# Reading a nanobody interface with a ginkbilobin-like protein

The target is an antifungal ginkbilobin-like protein from Salvia: MGILLMVAESSADTTITQWRCNADEYSANDAYAANVEYIEVMLVSVTPNVGYYYNTQSPADTDICYGLATCSAALTNNDCSDCLSAATASAKEICPFKIGAMVHMVDFALRYENYFFY

The starting binder is a nanobody (VHH): EVQLVESGGGLVQPGGSLTLSCAASGSISSIDTLAWYRQAPGKKRELVAGIMDDGYTVYMDSVKGRFTISRDNAKNSVYLQMNSLRAEDTAVYYCAAVREVGPLVIIIYWGQGTLVTVSS

The two are predicted to dock like this:
Amino acid sequence: MGILLMVAESSADTTITQWRCNADEYSANDAYAANVEYIEVMLVSVTPNVGYYYNTQSPADTDICYGLATCSAALTNNDCSDCLSAATASAKEICPFKIGAMVHMVDFALRYENYFFY
Amino acid sequence: EVQLVESGGGLVQPGGSLTLSCAASGSISSIDTLAWYRQAPGKKRELVAGIMDDGYTVYMDSVKGRFTISRDNAKNSVYLQMNSLRAEDTAVYYCAAVREVGPLVIIIYWGQGTLVTVSS
């Protein structure tokens, strides 16, 4: 695994404290796959700039993916972004191709699902 | 308001086995995950294995095939069967209980730790 190596130099605590995978899977060729990717990109890029709590949904009318991310207020913007990027990598490893995934670490967390959950 | 009591640590030779036990008590009806972490001197605490209330398990790569986590919901207990122990498994092992209280909000309860020493 190379997930923890992606968060080198961060002061954030990347110890995994909770995880949850939806039992259902999607294929890399499904429209949902692009919607998951969109959500992951948005959670990483936007969360640091909107107060460290961010929810959104994919823009398509169908196969909607919903996302939520948080960072500890103690993190810098760059640390929050780097940590959430590592969290998306962890979600892909723990919950590969799962319709939904949640990864909580000490200082940050993210979740995506195919249903509204926030 | 959740208490965790670990047992089963000790000294063992390389290749040996130990079973760690952890009993949870208190307000335990809403515990979502039971897990074992470990911390070796000079290192950060790391997740070793976890088991969710639905039975889903996760293991760190270095212990897969050697360690088995299990839980007994009737006894509110979690166990870690450790086989084929190696010197690098030497650490204080901590039981943890996780309660989800919101979509991304958790509470973690920690046990006191039990020392496992693997020495040739």

The site centres on the target strand from T17 to C21, with I16 and I94 nearby, and extends to a patch that includes L68, M102, H104 and F117. The binder's CDR1 and CDR2 gather around target W19 and R20, while CDR3 reaches from the strand into that patch. Residues are numbered sequentially along each chain, without an antibody numbering scheme.

All structures and binding changes here are computed, not measured. Each variant is compared with the current lead, initially the starting binder, and its swaps carry forward only if it ranks higher.

## M to N at position 52 and Y to L at position 56

If you try these two CDR2 swaps together, what do you anticipate for binding? A large predicted improvement, making this variant the current lead.

Binder M52 rests against target W19 and R20, whereas N52 keeps the W19 contact and hydrogen-bonds to its backbone. Binder L56 gives up the tyrosine's contacts with target C21 and I94, but still touches W19 and bonds to it through its own backbone. Binder D54 and E100 also gain salt bridges to target R20 and R111, respectively. Better pairing with the strand probably helps, though this variant cannot separate the two swaps.

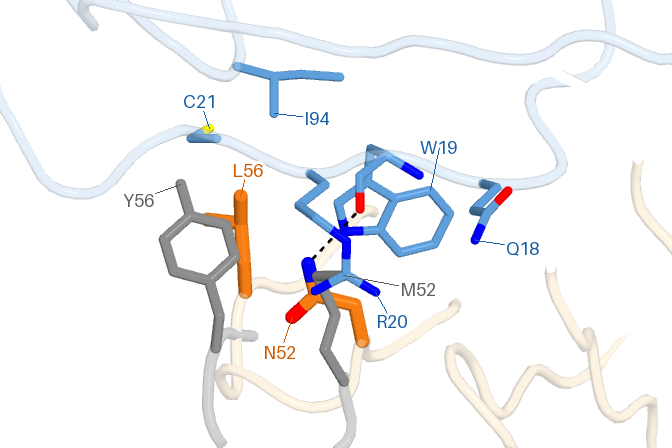
Y to L at position 56 and M to N at position 52, with old side chains gray, new ones orange, and target Q18, W19, R20, C21 and I94 blue. Only one of the repeated predictions is pictured each time, with dashes for its possible hydrogen bonds; the description keeps to bonds found in a majority of the models.

## N to E at position 52

True or false: relative to the current lead, N to E at position 52 favors predicted binding. False; the model strongly disfavors it.

Binder N52 lies against target W19 and bonds to its backbone. Glutamate is longer and lacks the amide's hydrogen-bond donor, but this variant cannot be placed reliably on the target, so any structural explanation is uncertain.

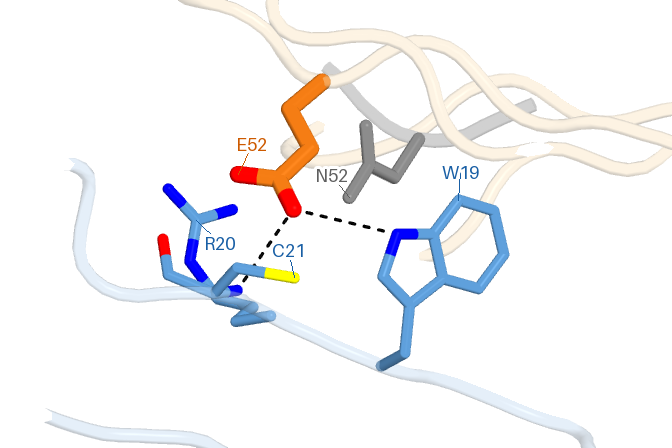
N to E at position 52, with target W19, R20 and C21.

## G to Y at position 50 and I to N at position 106

Does this pair of swaps sacrifice predicted binding strength? Yes, a great deal of it.

In CDR2, binder G50 only grazes target W19, while Y50 presses against Q18 and W19 and bonds to the W19 backbone. Binder T33 and L56 lose their hold on W19, which suggests crowding. In CDR3, N106 keeps the isoleucine's contact with target H104 and adds hydrogen bonds to T17 and Q18. Either swap could be responsible.

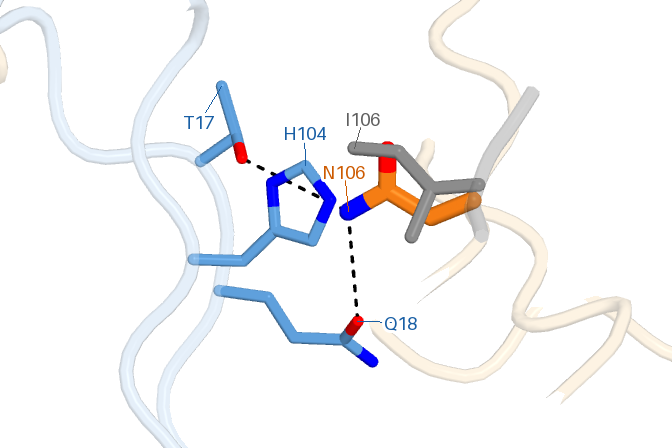
I to N at position 106, with target T17, Q18 and H104.

## T to S at position 33

Does T to S at position 33 make a weaker binder in the model? No, it is predicted to be stronger and becomes the current lead.

Both residues touch target W19 from CDR1, but serine adds a hydrogen bond to target Q18. Binder E100 also settles against Q18 while losing its salt bridge to target R111. Dropping threonine's methyl group may let the hydroxyl find a better angle.

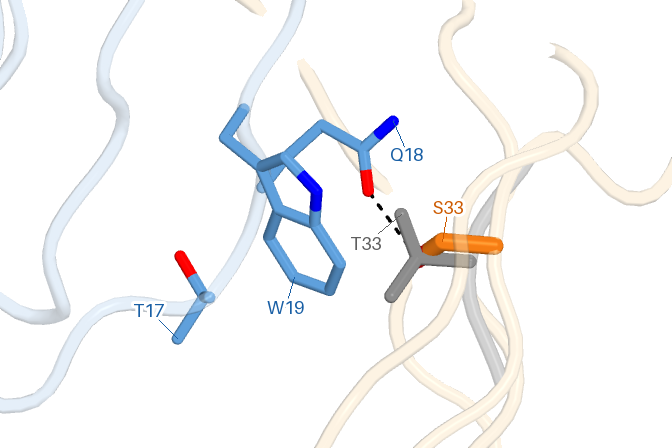
T to S at position 33, beside target T17, Q18 and W19.

## V to F at position 58

What do you anticipate from V to F at position 58? A steep decline in predicted binding.

Binder V58, in CDR2, meets target W19 and I94. Phenylalanine reaches I16 as well, but packing is lost between binder S33 and target W19, and between binder E100 and target Q18. The rigid ring may be too bulky to fit without disturbing the rest of the interface.

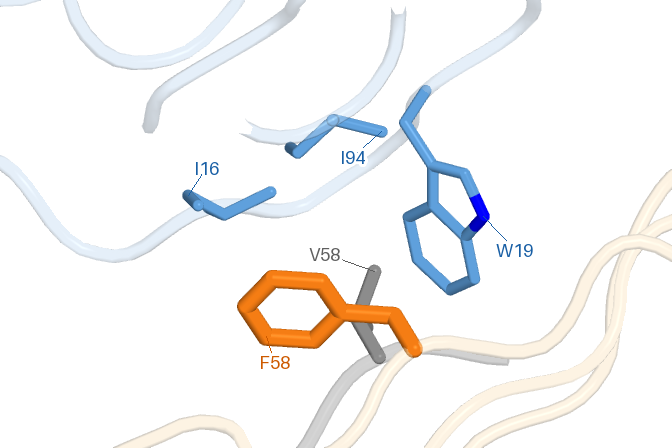
V to F at position 58, with target I16, W19 and I94.

## N to E at position 52, alongside S33

True or false: with binder S33 now in place, this swap favors predicted binding. False; it is heavily disfavored.

Binder E52 bonds to target W19 and the C21 backbone and forms a salt bridge with R20. However, the asparagine's bond to the W19 backbone disappears, binder L56 lets go of W19, and binder D54 loses R20. The longer, charged side chain seems to make its contacts at its neighbours' expense.

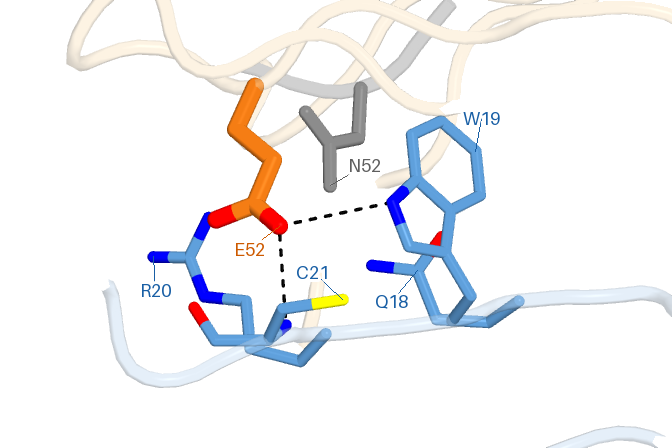
N to E at position 52, with target Q18, W19, R20 and C21.

## N to S at position 52 and D to S at position 53

Do these two CDR2 serines sacrifice binding strength? Yes, predicted strength falls.

Binder S52 still touches target W19 but lacks the asparagine's bond to its backbone. Binder S53 has no lasting contact where aspartate pairs with target R20, and binder D32 and D54 lose their salt bridges to R20 too. Both the missing hydrogen bond and the lost charge pairing could contribute.

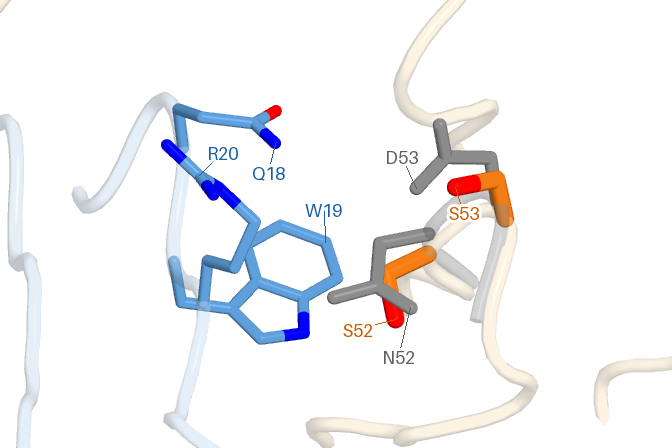
N to S at position 52 and D to S at position 53, near target Q18, W19 and R20.

## G to Y at position 50 and L to M at position 56

Do these swaps make the nanobody a weaker binder? Yes, it is predicted to be much weaker.

Where glycine hardly reaches the target, binder Y50 spreads across T17, Q18 and W19 and adds hydrogen bonds. Binder M56 still touches target W19 but loses the leucine's backbone bond and its contact with target C21. Binder S33 and N52 also stop packing against W19. Crowding by tyrosine is again plausible, although the methionine may share the blame.

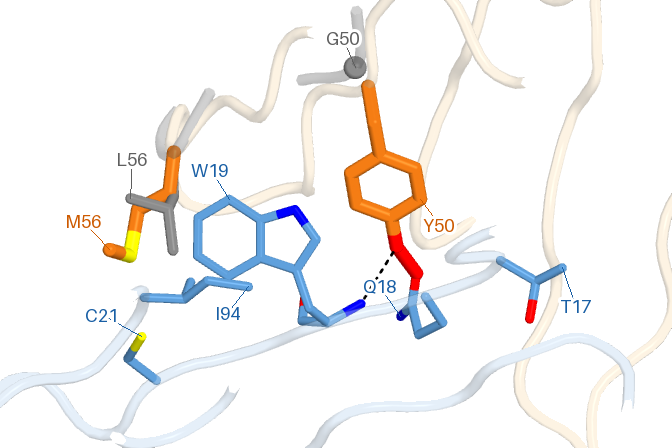
L to M at position 56 and G to Y at position 50, with target T17, Q18, W19, C21 and I94.

## V to T at position 98

If you try V to T at position 98, what happens to predicted binding? Essentially nothing, so the current lead keeps valine.

Threonine has nearly valine's shape and preserves this CDR3 contact with target Q18. It adds a hydrogen bond to the target T17 backbone, and binder K64 pairs with target E93. These polar gains may only repay the cost of shedding water.

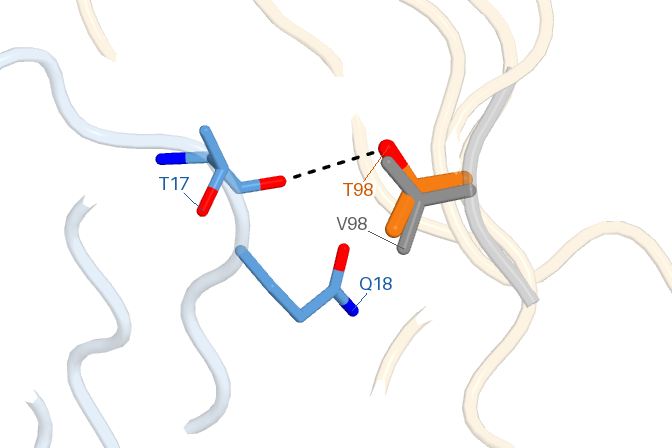
V to T at position 98, beside target T17 and Q18.

## L to A at position 104

True or false: L to A at position 104 favors binding over the current lead. False; predicted binding drops sharply.

Binder L104, in CDR3, nestles among target L68, A69, M102, A109, L110 and R111, and its backbone bonds to target H104. Alanine retains only the L68 contact. Leucine appears to be a hydrophobic anchor, filling a space that a methyl group leaves mostly empty.

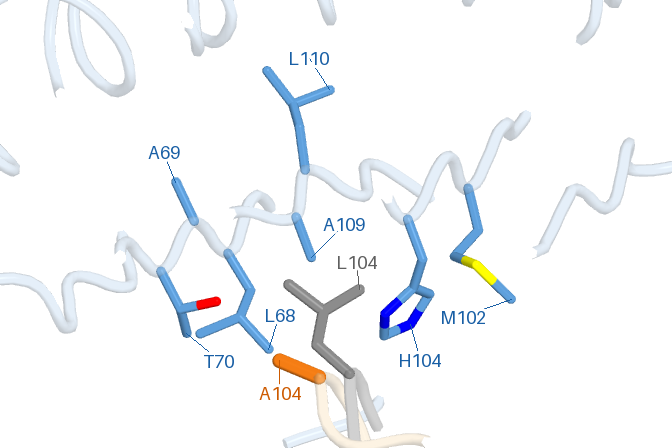
L to A at position 104, among target L68, A69, T70, M102, H104, A109 and L110.

## D to W at position 53

Does D to W at position 53 cost binding strength? Yes, the model predicts a loss.

Binder D53 forms a salt bridge with target R20, whereas tryptophan finds no stable partner. Neighbouring binder D54 loses its bridge as well. The likely cost is poorer charge pairing around the arginine, with no steady packing from the ring to compensate.

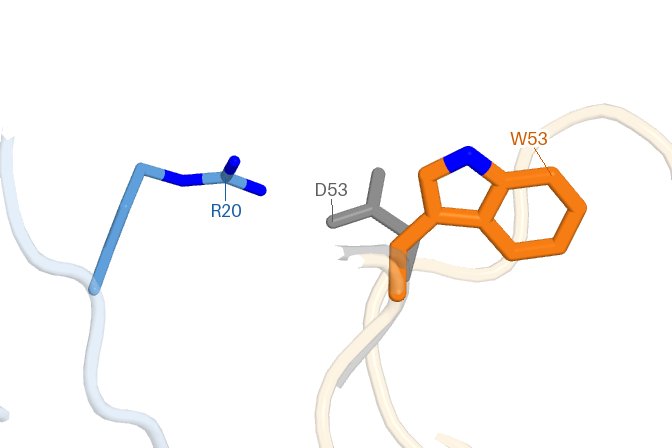
D to W at position 53, with target R20.

## P to Y at position 103

Does P to Y at position 103 make a weaker binder? Yes, computed binding is weaker.

Binder P103 leans on target F117, and tyrosine extends that contact to Y118. Next door, binder L104 exchanges target R111 for T70. Proline restricts the backbone, so it may hold CDR3 in the shape that seats the leucine best.

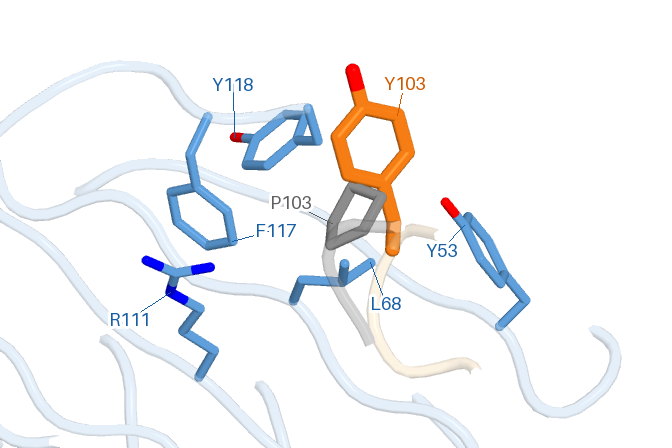
P to Y at position 103, with target Y53, L68, R111, F117 and Y118.

## D to N at position 54

What outcome do you expect from D to N at position 54? Essentially no change in predicted binding, and aspartate stays.

This CDR2 swap replaces a salt bridge to target R20 with a glancing approach to R20 and C21, while binder I106 picks up target Q18. Binder D32, D53 and E100 still pair with the arginine, which may make this charge dispensable.

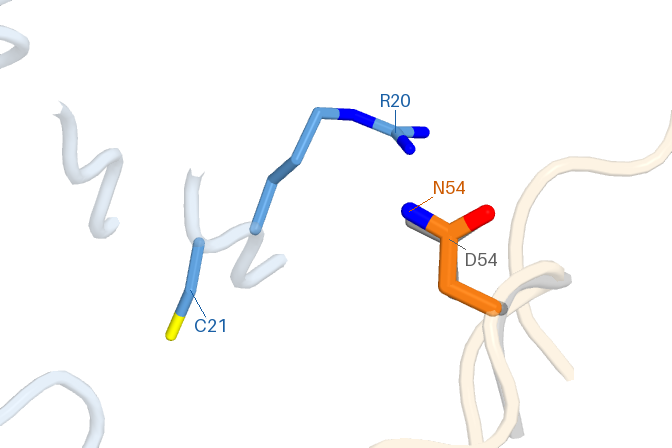
D to N at position 54, near target R20 and C21.

## P to F at position 103

True or false: P to F at position 103 improves on the current lead. False; predicted binding is far poorer.

Phenylalanine keeps the proline's contact with target F117 and adds L68 and Y118. Yet binder L104 again loses target R111, and binder S33 slips off target W19. Both aromatic swaps fit a shaping role for proline, though the contacts do not clearly explain why this one costs more.

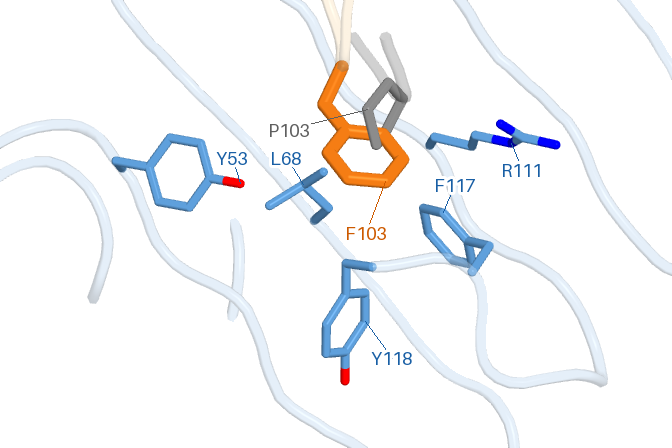
P to F at position 103, with target Y53, L68, R111, F117 and Y118.

## I to A at position 106

Does I to A at position 106 sacrifice binding strength? Yes, the predicted loss is large.

Binder I106 lies against target H104, but alanine touches T17 instead, and the nanobody shifts on the target. Binder S33 and V98 move from target Q18 to T17, and binder D32 loses its salt bridge to target R20. The isoleucine's bulk probably braces the binder in position along the strand.

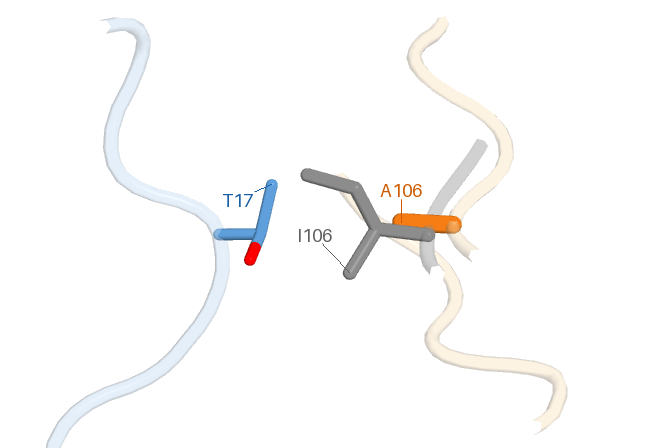
I to A at position 106, near target T17, with the old binder overlaid on the new pose.

## G to I at position 50

Does G to I at position 50 weaken the binder? Yes, modelled binding is much weaker.

Isoleucine contacts target T17 and W19 where glycine only skims W19. Meanwhile binder S33 loses W19, and the binder's framework residue Y37 loses target T15 and I16. This single swap suggests that bulk here is harmful by itself, consistent with both variants carrying tyrosine at this position.

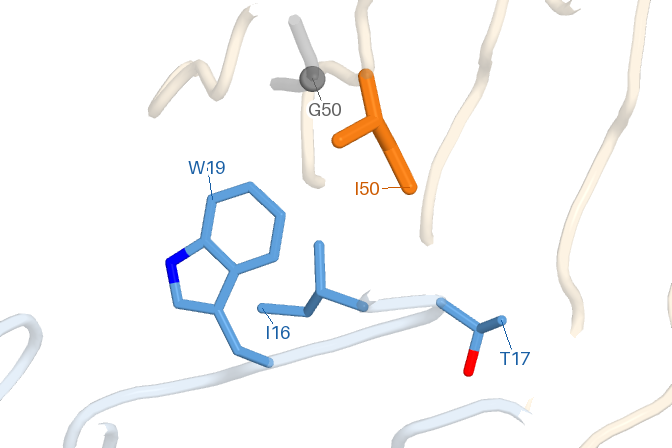
G to I at position 50, with target I16, T17 and W19.

## V to L at position 58

If you try V to L at position 58, what do you anticipate? An improvement in predicted binding, and this variant becomes the current lead.

Leucine keeps the valine's contacts with target W19 and I94 and adds I16, while binder I106 gains target Q18. Phenylalanine reaches the same residues from this position, but leucine does so without losses elsewhere. Its smaller, more flexible side chain probably supplies reach without crowding.

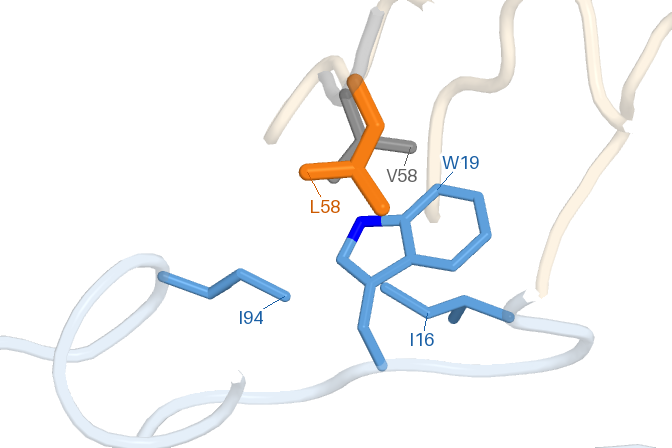
V to L at position 58, with target I16, W19 and I94.

## I to M at position 51

True or false: I to M at position 51 favors binding. False; predicted binding is about the same, so isoleucine stays.

Either CDR2 residue makes only marginal contact with target W19, which probably explains the tolerance. A new hydrogen bond from the backbone of binder P103 to target R111 brings no evident benefit.

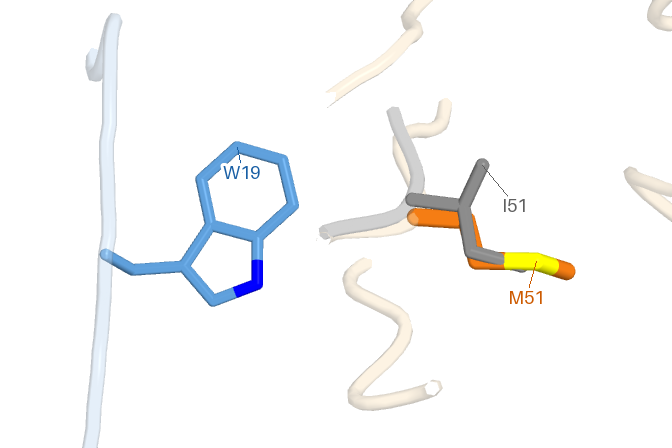
I to M at position 51, near target W19.

## N to M at position 52

Does restoring the starting methionine at position 52 sacrifice binding strength? Yes, predicted strength declines.

Binder M52 spreads over target Q18, W19 and R20 but cannot make the asparagine's hydrogen bond to the W19 backbone. Binder L56 also loses its backbone bond to W19, and binder D54 its bridge to R20. Tested alone, this reversal supports a contribution from N52 itself, probably through its short amide's fit against the strand.

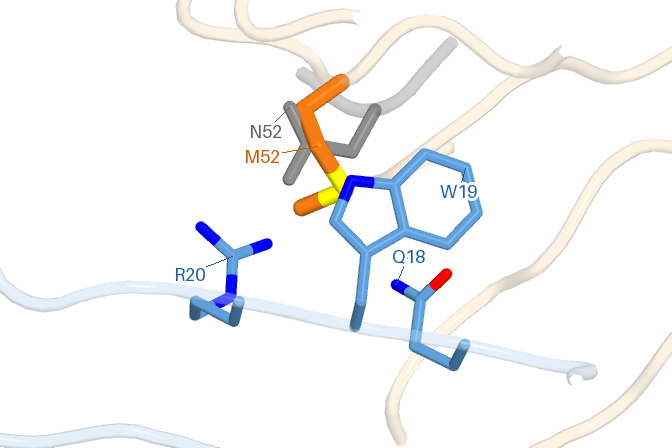
N to M at position 52, with target Q18, W19 and R20.

## The resulting design

The best design combines T to S at position 33, M to N at position 52, Y to L at position 56 and V to L at position 58. Its predicted binding is far better than the starting binder's, and its interface is modelled with confidence.

Its sequence is: EVQLVESGGGLVQPGGSLTLSCAASGSISSIDSLAWYRQAPGKKRELVAGINDDGLTLYMDSVKGRFTISRDNAKNSVYLQMNSLRAEDTAVYYCAAVREVGPLVIIIYWGQGTLVTVSS

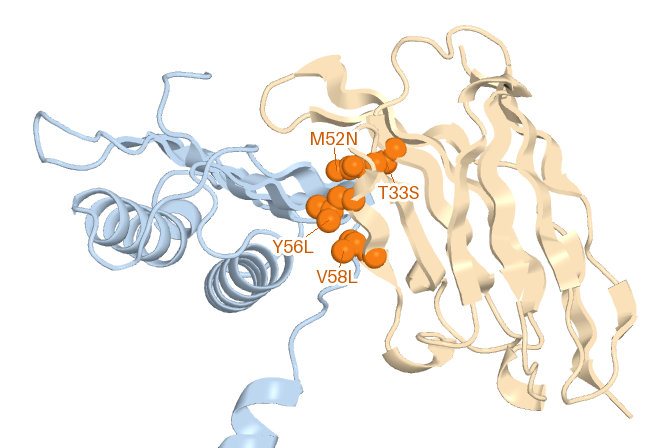
The whole final complex, with the target pale blue, the binder pale orange and side chains that differ from the start as orange spheres.

## What this target wants from a binder

Around target W19, the predictions favor a close, uncrowded fit. That means serine at binder position 33 to bond with target Q18, glycine at 50 to leave room, asparagine at 52 to bond with the target backbone, and leucine at 58 to span target I16, W19 and I94. Leucine at 56 belongs to this arrangement, though its effect is never isolated.

Target R20 is best met by acidic side chains, with binder D53 appearing to matter more than D54. In CDR3, the predictions favor proline at 103 and substantial hydrophobic side chains at 104 and 106. Binder positions 51, 54 and 98 tolerate the conservative swaps tried.

The predictions argue against bulk at binder position 50, glutamate or methionine at 52, loss of the acid at 53, aromatic rings at 58 or 103, and alanine at 104 or 106. On this surface, a side chain that touches more of the target is expected to help only if its neighbours can keep their own fit.